The target was a bacterial toxin, or possibly one domain of it, with this sequence: MNSRKLKSFLLTKDADSDLDEIFDYTEGEYGFNQAVKYLSDLDNLFEQLVQNPNLGRERNEIKKGIYSIIENEHIVFYEIHENHILIARVLHGRRDIPKFIK

The binding site combined a strand and its adjoining loops with a helical surface bearing both acidic and hydrophobic side chains. The binder was a 122-residue nanobody, starting from this sequence: QVQLQESGGGLVQPGGSLRLSCAASGFHIFISNMSWVRQAPGEGREWVSSIQALTESTYYADSVKGRFTIARDNVKNTLYLLMDSLKSDDTAVYYCAKRRHSDRESNEYLYWGQGTQVTVSS

Predicted complex (target, then binder):
Amino acid sequence: MNSRKLKSFLLTKDADSDLDEIFDYTEGEYGFNQAVKYLSDLDNLFEQLVQNPNLGRERNEIKKGIYSIIENEHIVFYEIHENHILIARVLHGRRDIPKFIK
Amino acid sequence: QVQLQESGGGLVQPGGSLRLSCAASGFHIFISNMSWVRQAPGEGREWVSSIQALTESTYYADSVKGRFTIARDNVKNTLYLLMDSLKSDDTAVYYCAKRRHSDRESNEYLYWGQGTQVTVSS
């Protein structure tokens, strides 16, 4: 089965909120420059997923069709769609994952 | 709660200038792909300008290039649209919007505000 080249990623409202919370926390703990760098690293990871959607681990036990990939202290949950990657959540790795993925 | 509130619209003569402001709360505009979008009466939405998250990269529709400037103030968490050499065709409600999509050509938005009216008439 041929994979279509994906063009972009989309954020859910929840994932967008997750990123703002990560920025606030990181800025408070490590300063503005580190928060910008971490968000830039996450953005680069999302672009990598667009290029290589199967980089993450399939997590059907959590939700059918969801994938995960780790970035530093966070787990990125995403879905692979016809023309884009959907970033579903970006959660701290110590969280109760099934509670936050419904 | 995410909120976007536009201001600075008004009535101006052709050739005039305006500065629109968009006060954002509930998120950081610096880490967001932000756009200005306008809608004239009876018409669809028209993308005007964007500023890319985490960078200083800016983009403009051909119809406004050279006349409009998008800017942001990360301290005030406010997006601006500086409009010069205004024409009657610029008459529209102008919206500030947070983009959902990494692709600049997509018109998918997570949030947008109530809008501010710009009227250019002689």
């Amino acid at each position: 089965m041929n994979s279509r080249k994906l063009k972009s990623f989309l954020l859910t409202k929840d994932a967008d909120s997750d990123l703002d919370e990560i920025f606030d926390y990181t800025e408070g703990e490590y300063g503005f420059n580190q928060a910008v760098k971490y968000l830039s690293d996450l953005d680069n990871l999302f672009e990598q997923l667009v290029q290589n959607p199967n980089l993450g681990r399939e997590r059907n036990e959590i939700k059918k069709g969801i994938y995960s990939i780790i970035e530093n202290e966070h787990i990125v949950f995403y879905e692979i769609h016809e023309n884009h990657i959907l970033i579903a959540r970006v959660l701290h790795g110590r969280r109760d994952i099934p509670k936050f993925i419904k | 709660q995410v909120q976007l509130q536009e201001s600075g619209g008004g009535l101006v003569q052709p050739g005039g200038s305006l500065r629109l402001s968009c006060a954002a709360s509930g998120f950081h505009i610096f880490i967001s792909n932000m756009s200005w979008v306008r809608q004239a009466p009876g018409e669809g939405r028209e993308w005007v300008s964007s500023i890319q998250a985490l960078t200083e990269s800016t983009y403009y529709a051909d119809s406004v290039k050279g006349r409009f400037t998008i800017a942001r103030d990360n301290v005030k968490n406010t997006l601006y649209l500086l409009m010069d050499s205004l024409k009657s065709d610029d008459t529209a409600v102008y919206y500030c919007a947070k983009r959902r999509h990494s692709d600049r050509e997509s018109n998918e938005y997570l949030y947008w505000g109530q809008g501010t009216q710009v009227t250019v008439s002689s």

Residues are numbered sequentially along each chain, without an antibody numbering scheme. All structures and effects on binding were computed rather than measured, and may be mistaken. Each step mutated the best design so far, called the baseline, and was compared with it.

In step 1, L54T in the binder's CDR2 was predicted to weaken binding. Leucine lay against target L39 and S40, whereas threonine touched V36 instead. The shorter, more polar side chain probably covered this helical patch less well.

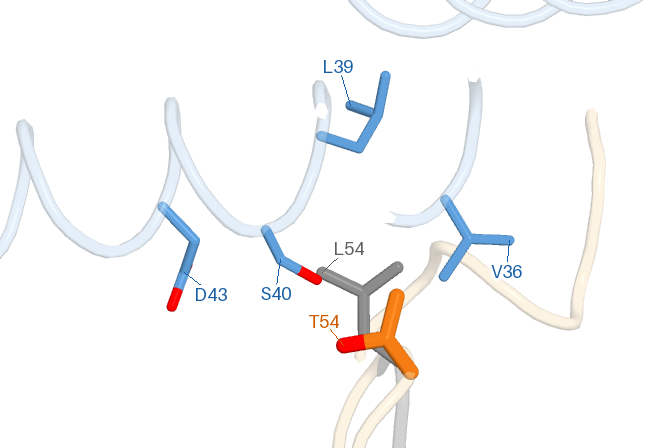
L54T beside target V36, L39, S40 and D43, with the old side chain in gray, the new one in orange and target residues in blue. Throughout, dashed lines are the polar contacts of just the one model drawn; the text counts only contacts that most of the models share.

Step 2, S102L in CDR3, was predicted to be deleterious. Serine made two hydrogen bonds to the backbone of target F9, one through its own backbone. Leucine touched F9 and D43 but made neither bond, which likely explained the loss.

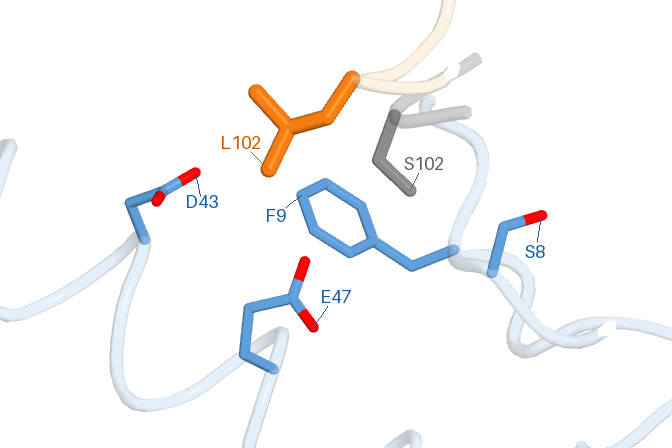
S102L near target S8, F9, D43 and E47.

Step 3 paired H28P in CDR1 with K98R in CDR3 and was predicted to weaken binding greatly. Binder H28 had hydrogen-bonded to target D20 and D24, and K98 had formed a salt bridge with target D16. The variant could not be placed reliably, so its contacts offered no explanation.

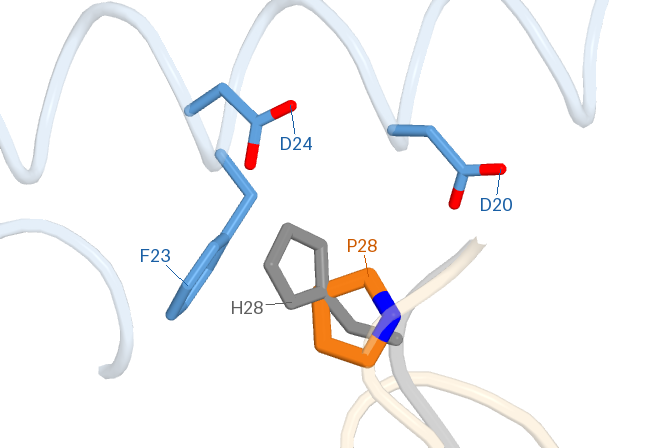
H28P with target D20, F23 and D24.

In step 4, the CDR3 mutations H101S and L110F were predicted to strengthen binding. Serine kept contact with target L10 but gave up S8, and binder R100 also left L10. Phenylalanine retained leucine's contacts with target K13 and D16 and added L11 and T12. The broader ring may have helped, although neither mutation was isolated. Both entered the baseline.

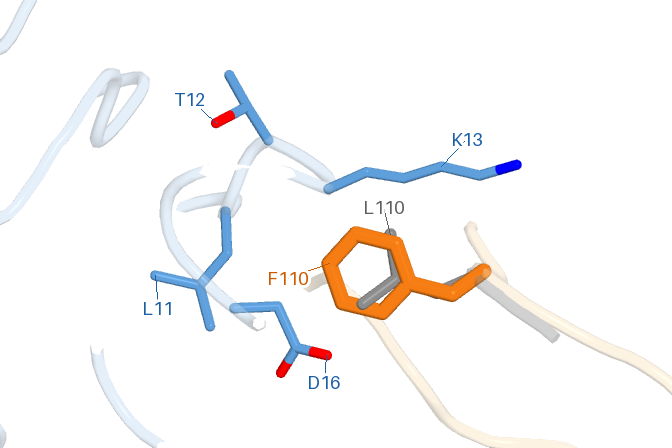
L110F beside target L11, T12, K13 and D16.

Step 5 combined F30Y in CDR1 with F110L and was predicted to be neutral. Tyrosine met target F32 and V36 just as phenylalanine had. Leucine lost target L11 and T12, suggesting that those contacts were dispensable here or offset by small shifts elsewhere.

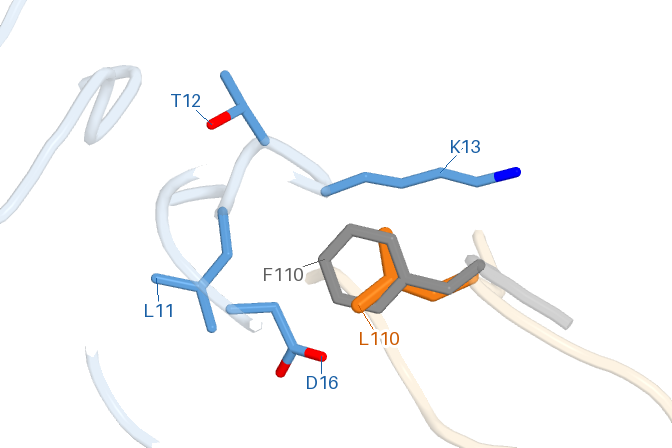
F110L with target L11, T12, K13 and D16.

R100Q in CDR3, step 6, left predicted binding about the same. Glutamine preserved both hydrogen bonds to the backbone of target L11 and added contact with L10, so arginine's charge appeared unnecessary. As after every neutral step, the baseline was kept.

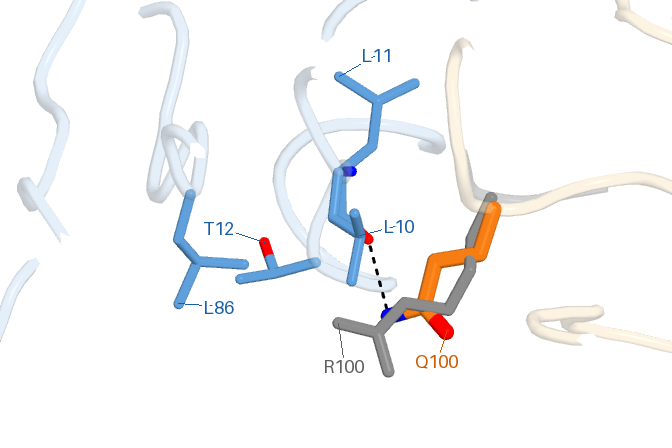
R100Q near target L10, L11, T12 and L86.

Step 7 introduced F27R in CDR1, which was predicted to weaken binding. Phenylalanine only grazed target D20, while arginine formed a salt bridge with it. That gain did not explain the result; the ring may have supported the binder's own loop.

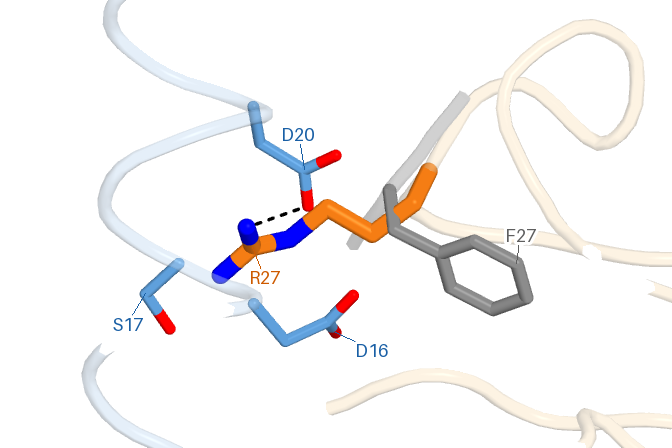
F27R beside target D16, S17 and D20.

Together, S102L and F110R in step 8 were predicted to be strongly deleterious. Leucine reached target L19, D43 and F46 but again lost the F9 hydrogen bonds. Arginine bonded to target L11 and D16, while binder R100 lost its backbone pairing with L11 and H28 its bond to target D24. The new contacts apparently could not make up for disrupted pairing along the strand.

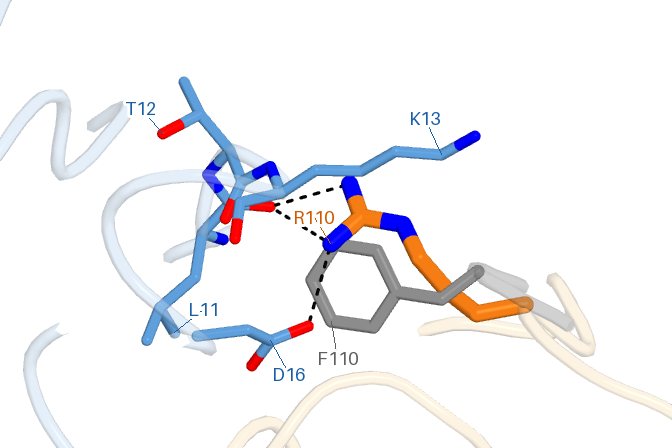
F110R among target L11, T12, K13 and D16.

Step 9, H28N with R104Y in CDR3, was predicted to have little effect. Asparagine stayed against target F23 without histidine's bonds to D20 and D24, suggesting that these were not essential. Neither residue at binder position 104 made a lasting target contact.

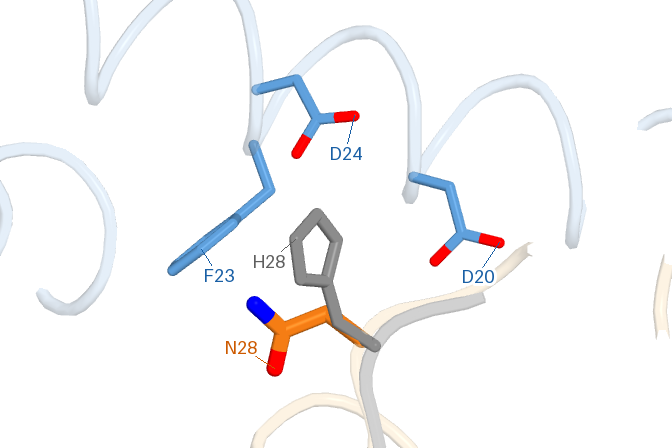
H28N near target D20, F23 and D24.

In step 10, S102T and F110E were predicted to weaken binding sharply. Despite its hydroxyl, threonine lost both hydrogen bonds to target F9. Glutamate formed a salt bridge with target K13 but gave up L11, T12 and D16. Branching at position 102 or a negative charge near D16 could each have contributed.

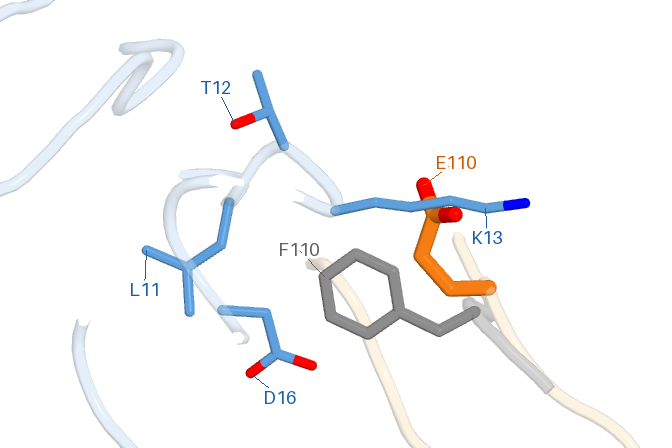
F110E with target L11, T12, K13 and D16.

Step 11 brought F30I and the CDR2 mutation E56G, a pair predicted to be beneficial. Isoleucine kept target F32 and exchanged V36 for F23, while position 56 had no stable contact before or after. Binder H28 gained a hydrogen bond and K98 a salt bridge to target D20, and L54 reached target D43. A better hydrophobic fit or less negative charge facing an acidic surface might have been responsible. Both mutations were carried forward.

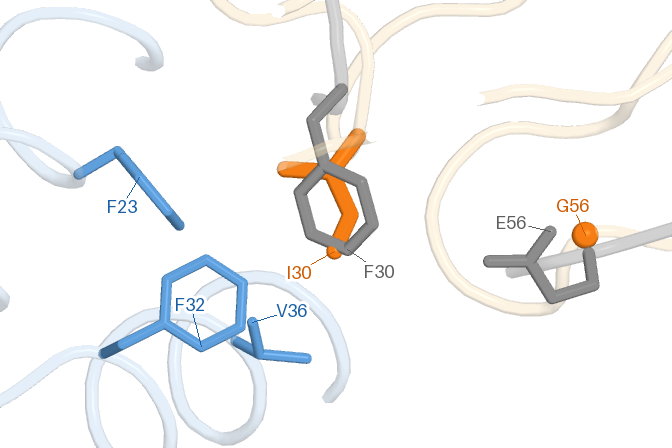
F30I and E56G, shown with target F23, F32 and V36.

H28P with F110L, step 12, was predicted to be deleterious. Proline touched target D20 and F23 but lost the hydrogen bonds to D20 and D24, and leucine lost target L11 and T12. Because asparagine had been tolerated without those bonds, proline's constraint on the loop was a plausible cause.

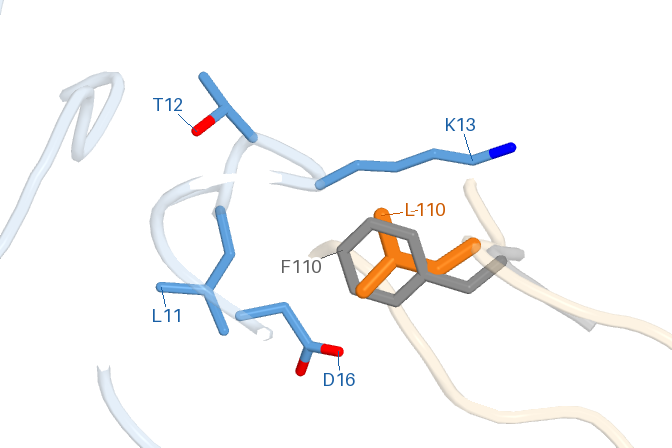
F110L near target L11, T12, K13 and D16.

For step 13, I30R and R100L were predicted to weaken binding. Arginine at position 30 kept target F32 but lost F23, placing a charge beside an aromatic patch. Leucine kept the backbone pairing with target L11 but lost the second hydrogen bond, and binder F110 withdrew from L11 and T12. Either mutation could have carried the cost.

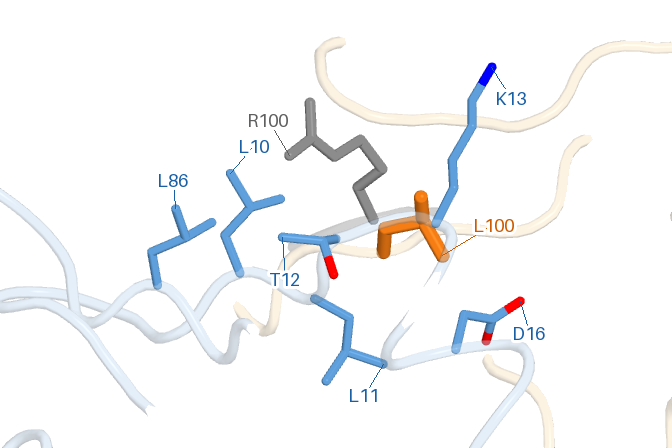
R100L amid target L10, L11, T12, K13, D16 and L86.

In step 14, R104P was predicted to strengthen binding. Neither residue held a steady contact with the target, and binder H28 lost one bond to target D20, so the contacts did not explain the gain. Proline may have stiffened CDR3 in a suitable shape. It joined the baseline.

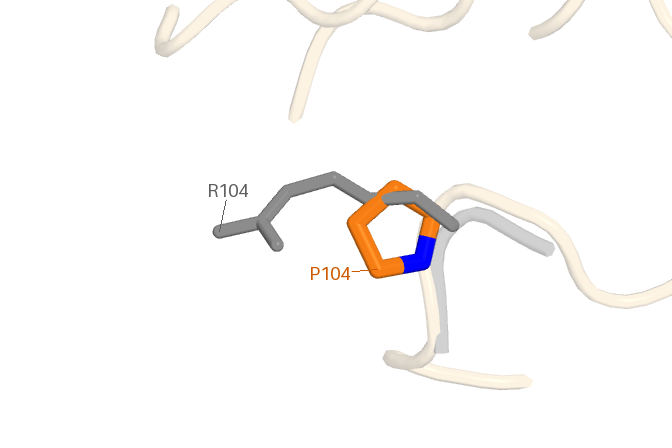
R104P, with no target residue near enough to be drawn.

Step 15 joined R100I to Y111E in CDR3 and was predicted to be neutral. Isoleucine kept only the backbone-to-backbone bond with target L11 and leaned on L10. Glutamate lost tyrosine's contact with target K13, despite its complementary charge.

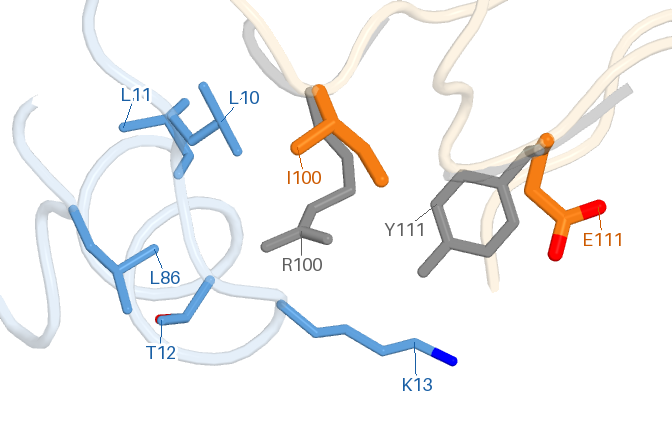
R100I and Y111E with target L10, L11, T12, K13 and L86.

Y111G alone, in step 16, left predicted binding essentially unchanged. Removing the side chain abolished its contact with target K13, which therefore seemed to contribute little.

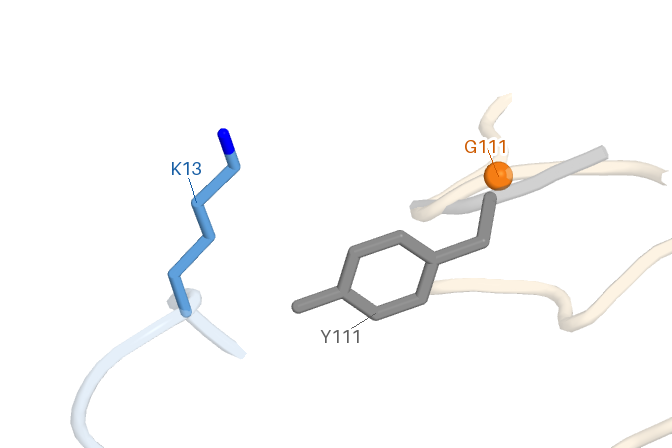
Y111G beside target K13.

In step 17, T55S in CDR2 and R100M were predicted to be neutral. Binder position 55 had no persistent target contact in either form. Methionine lost one hydrogen bond to target L11 but preserved the backbone pairing, as every replacement at position 100 had.

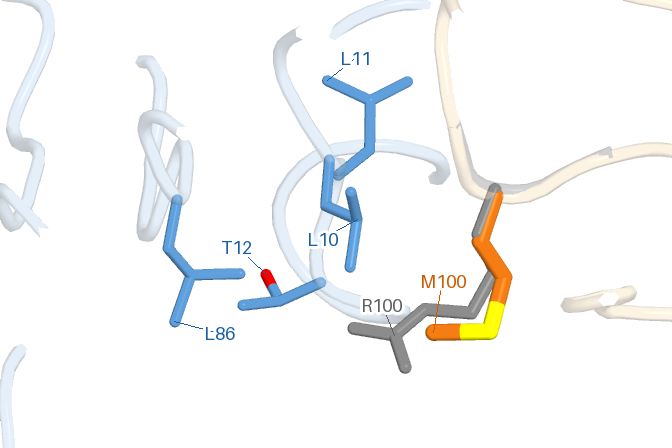
R100M near target L10, L11, T12 and L86.

Little change was predicted for step 18, G26R in CDR1 with E108Y in CDR3. Arginine, like glycine, merely brushed target D20. Tyrosine settled against target L10, which glutamate had scarcely reached, without evident benefit.

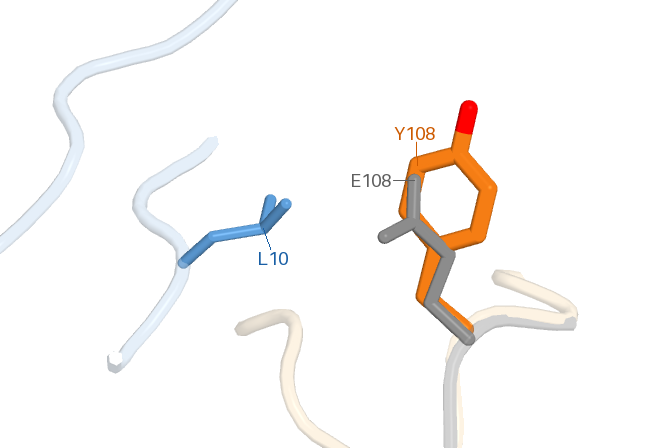
E108Y beside target L10.

Step 19, L54I with F110L, was predicted neither to strengthen nor to weaken binding appreciably. Isoleucine kept target L39 and traded D43 for S40, while leucine at position 110 retained target K13 and D16. Both positions remained hydrophobic, which may have been sufficient.

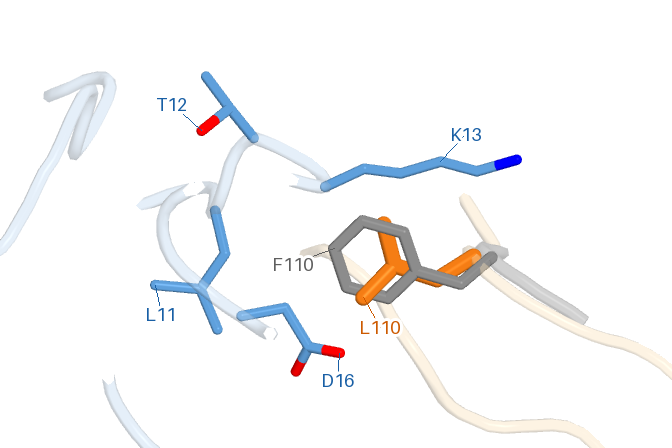
F110L alongside target L11, T12, K13 and D16.

The best design was the step 14 baseline, carrying F30I, E56G, H101S, R104P and L110F. It had a confidently modelled interface and was predicted to bind far better than the start. Its sequence was: QVQLQESGGGLVQPGGSLRLSCAASGFHIIISNMSWVRQAPGEGREWVSSIQALTGSTYYADSVKGRFTIARDNVKNTLYLLMDSLKSDDTAVYYCAKRRSSDPESNEYFYWGQGTQVTVSS

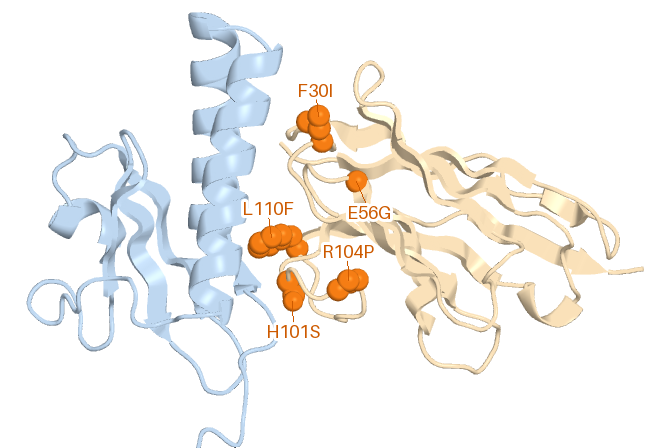
The whole final complex, with the target in pale blue, the binder in pale orange and side chains that differ from the start as orange spheres.

Overall, the predictions favored a CDR3 that paired with the target strand, through binder position 100 at L11 and position 102 at F9. Position 100 accepted varied side chains, whereas only serine, of those tried at 102, kept the hydrogen bonds. The best design also had a small serine at 101, proline at 104 and lysine at 98 opposite target D16. A hydrophobic phenylalanine or leucine at 110 suited target K13 and D16.

On the helices, the predictions favored hydrophobic side chains at binder position 30, against target F23 and F32, and at 54, against target L39, with binder I31 touching both F23 and L39. Histidine or asparagine served at 28. They argued against leucine at 102, threonine at 54 and arginine at 27 and, from paired mutations only, against proline at 28, threonine at 102 and charged residues at 30 or 110. New salt bridges were no substitute for strand pairing and hydrophobic fit.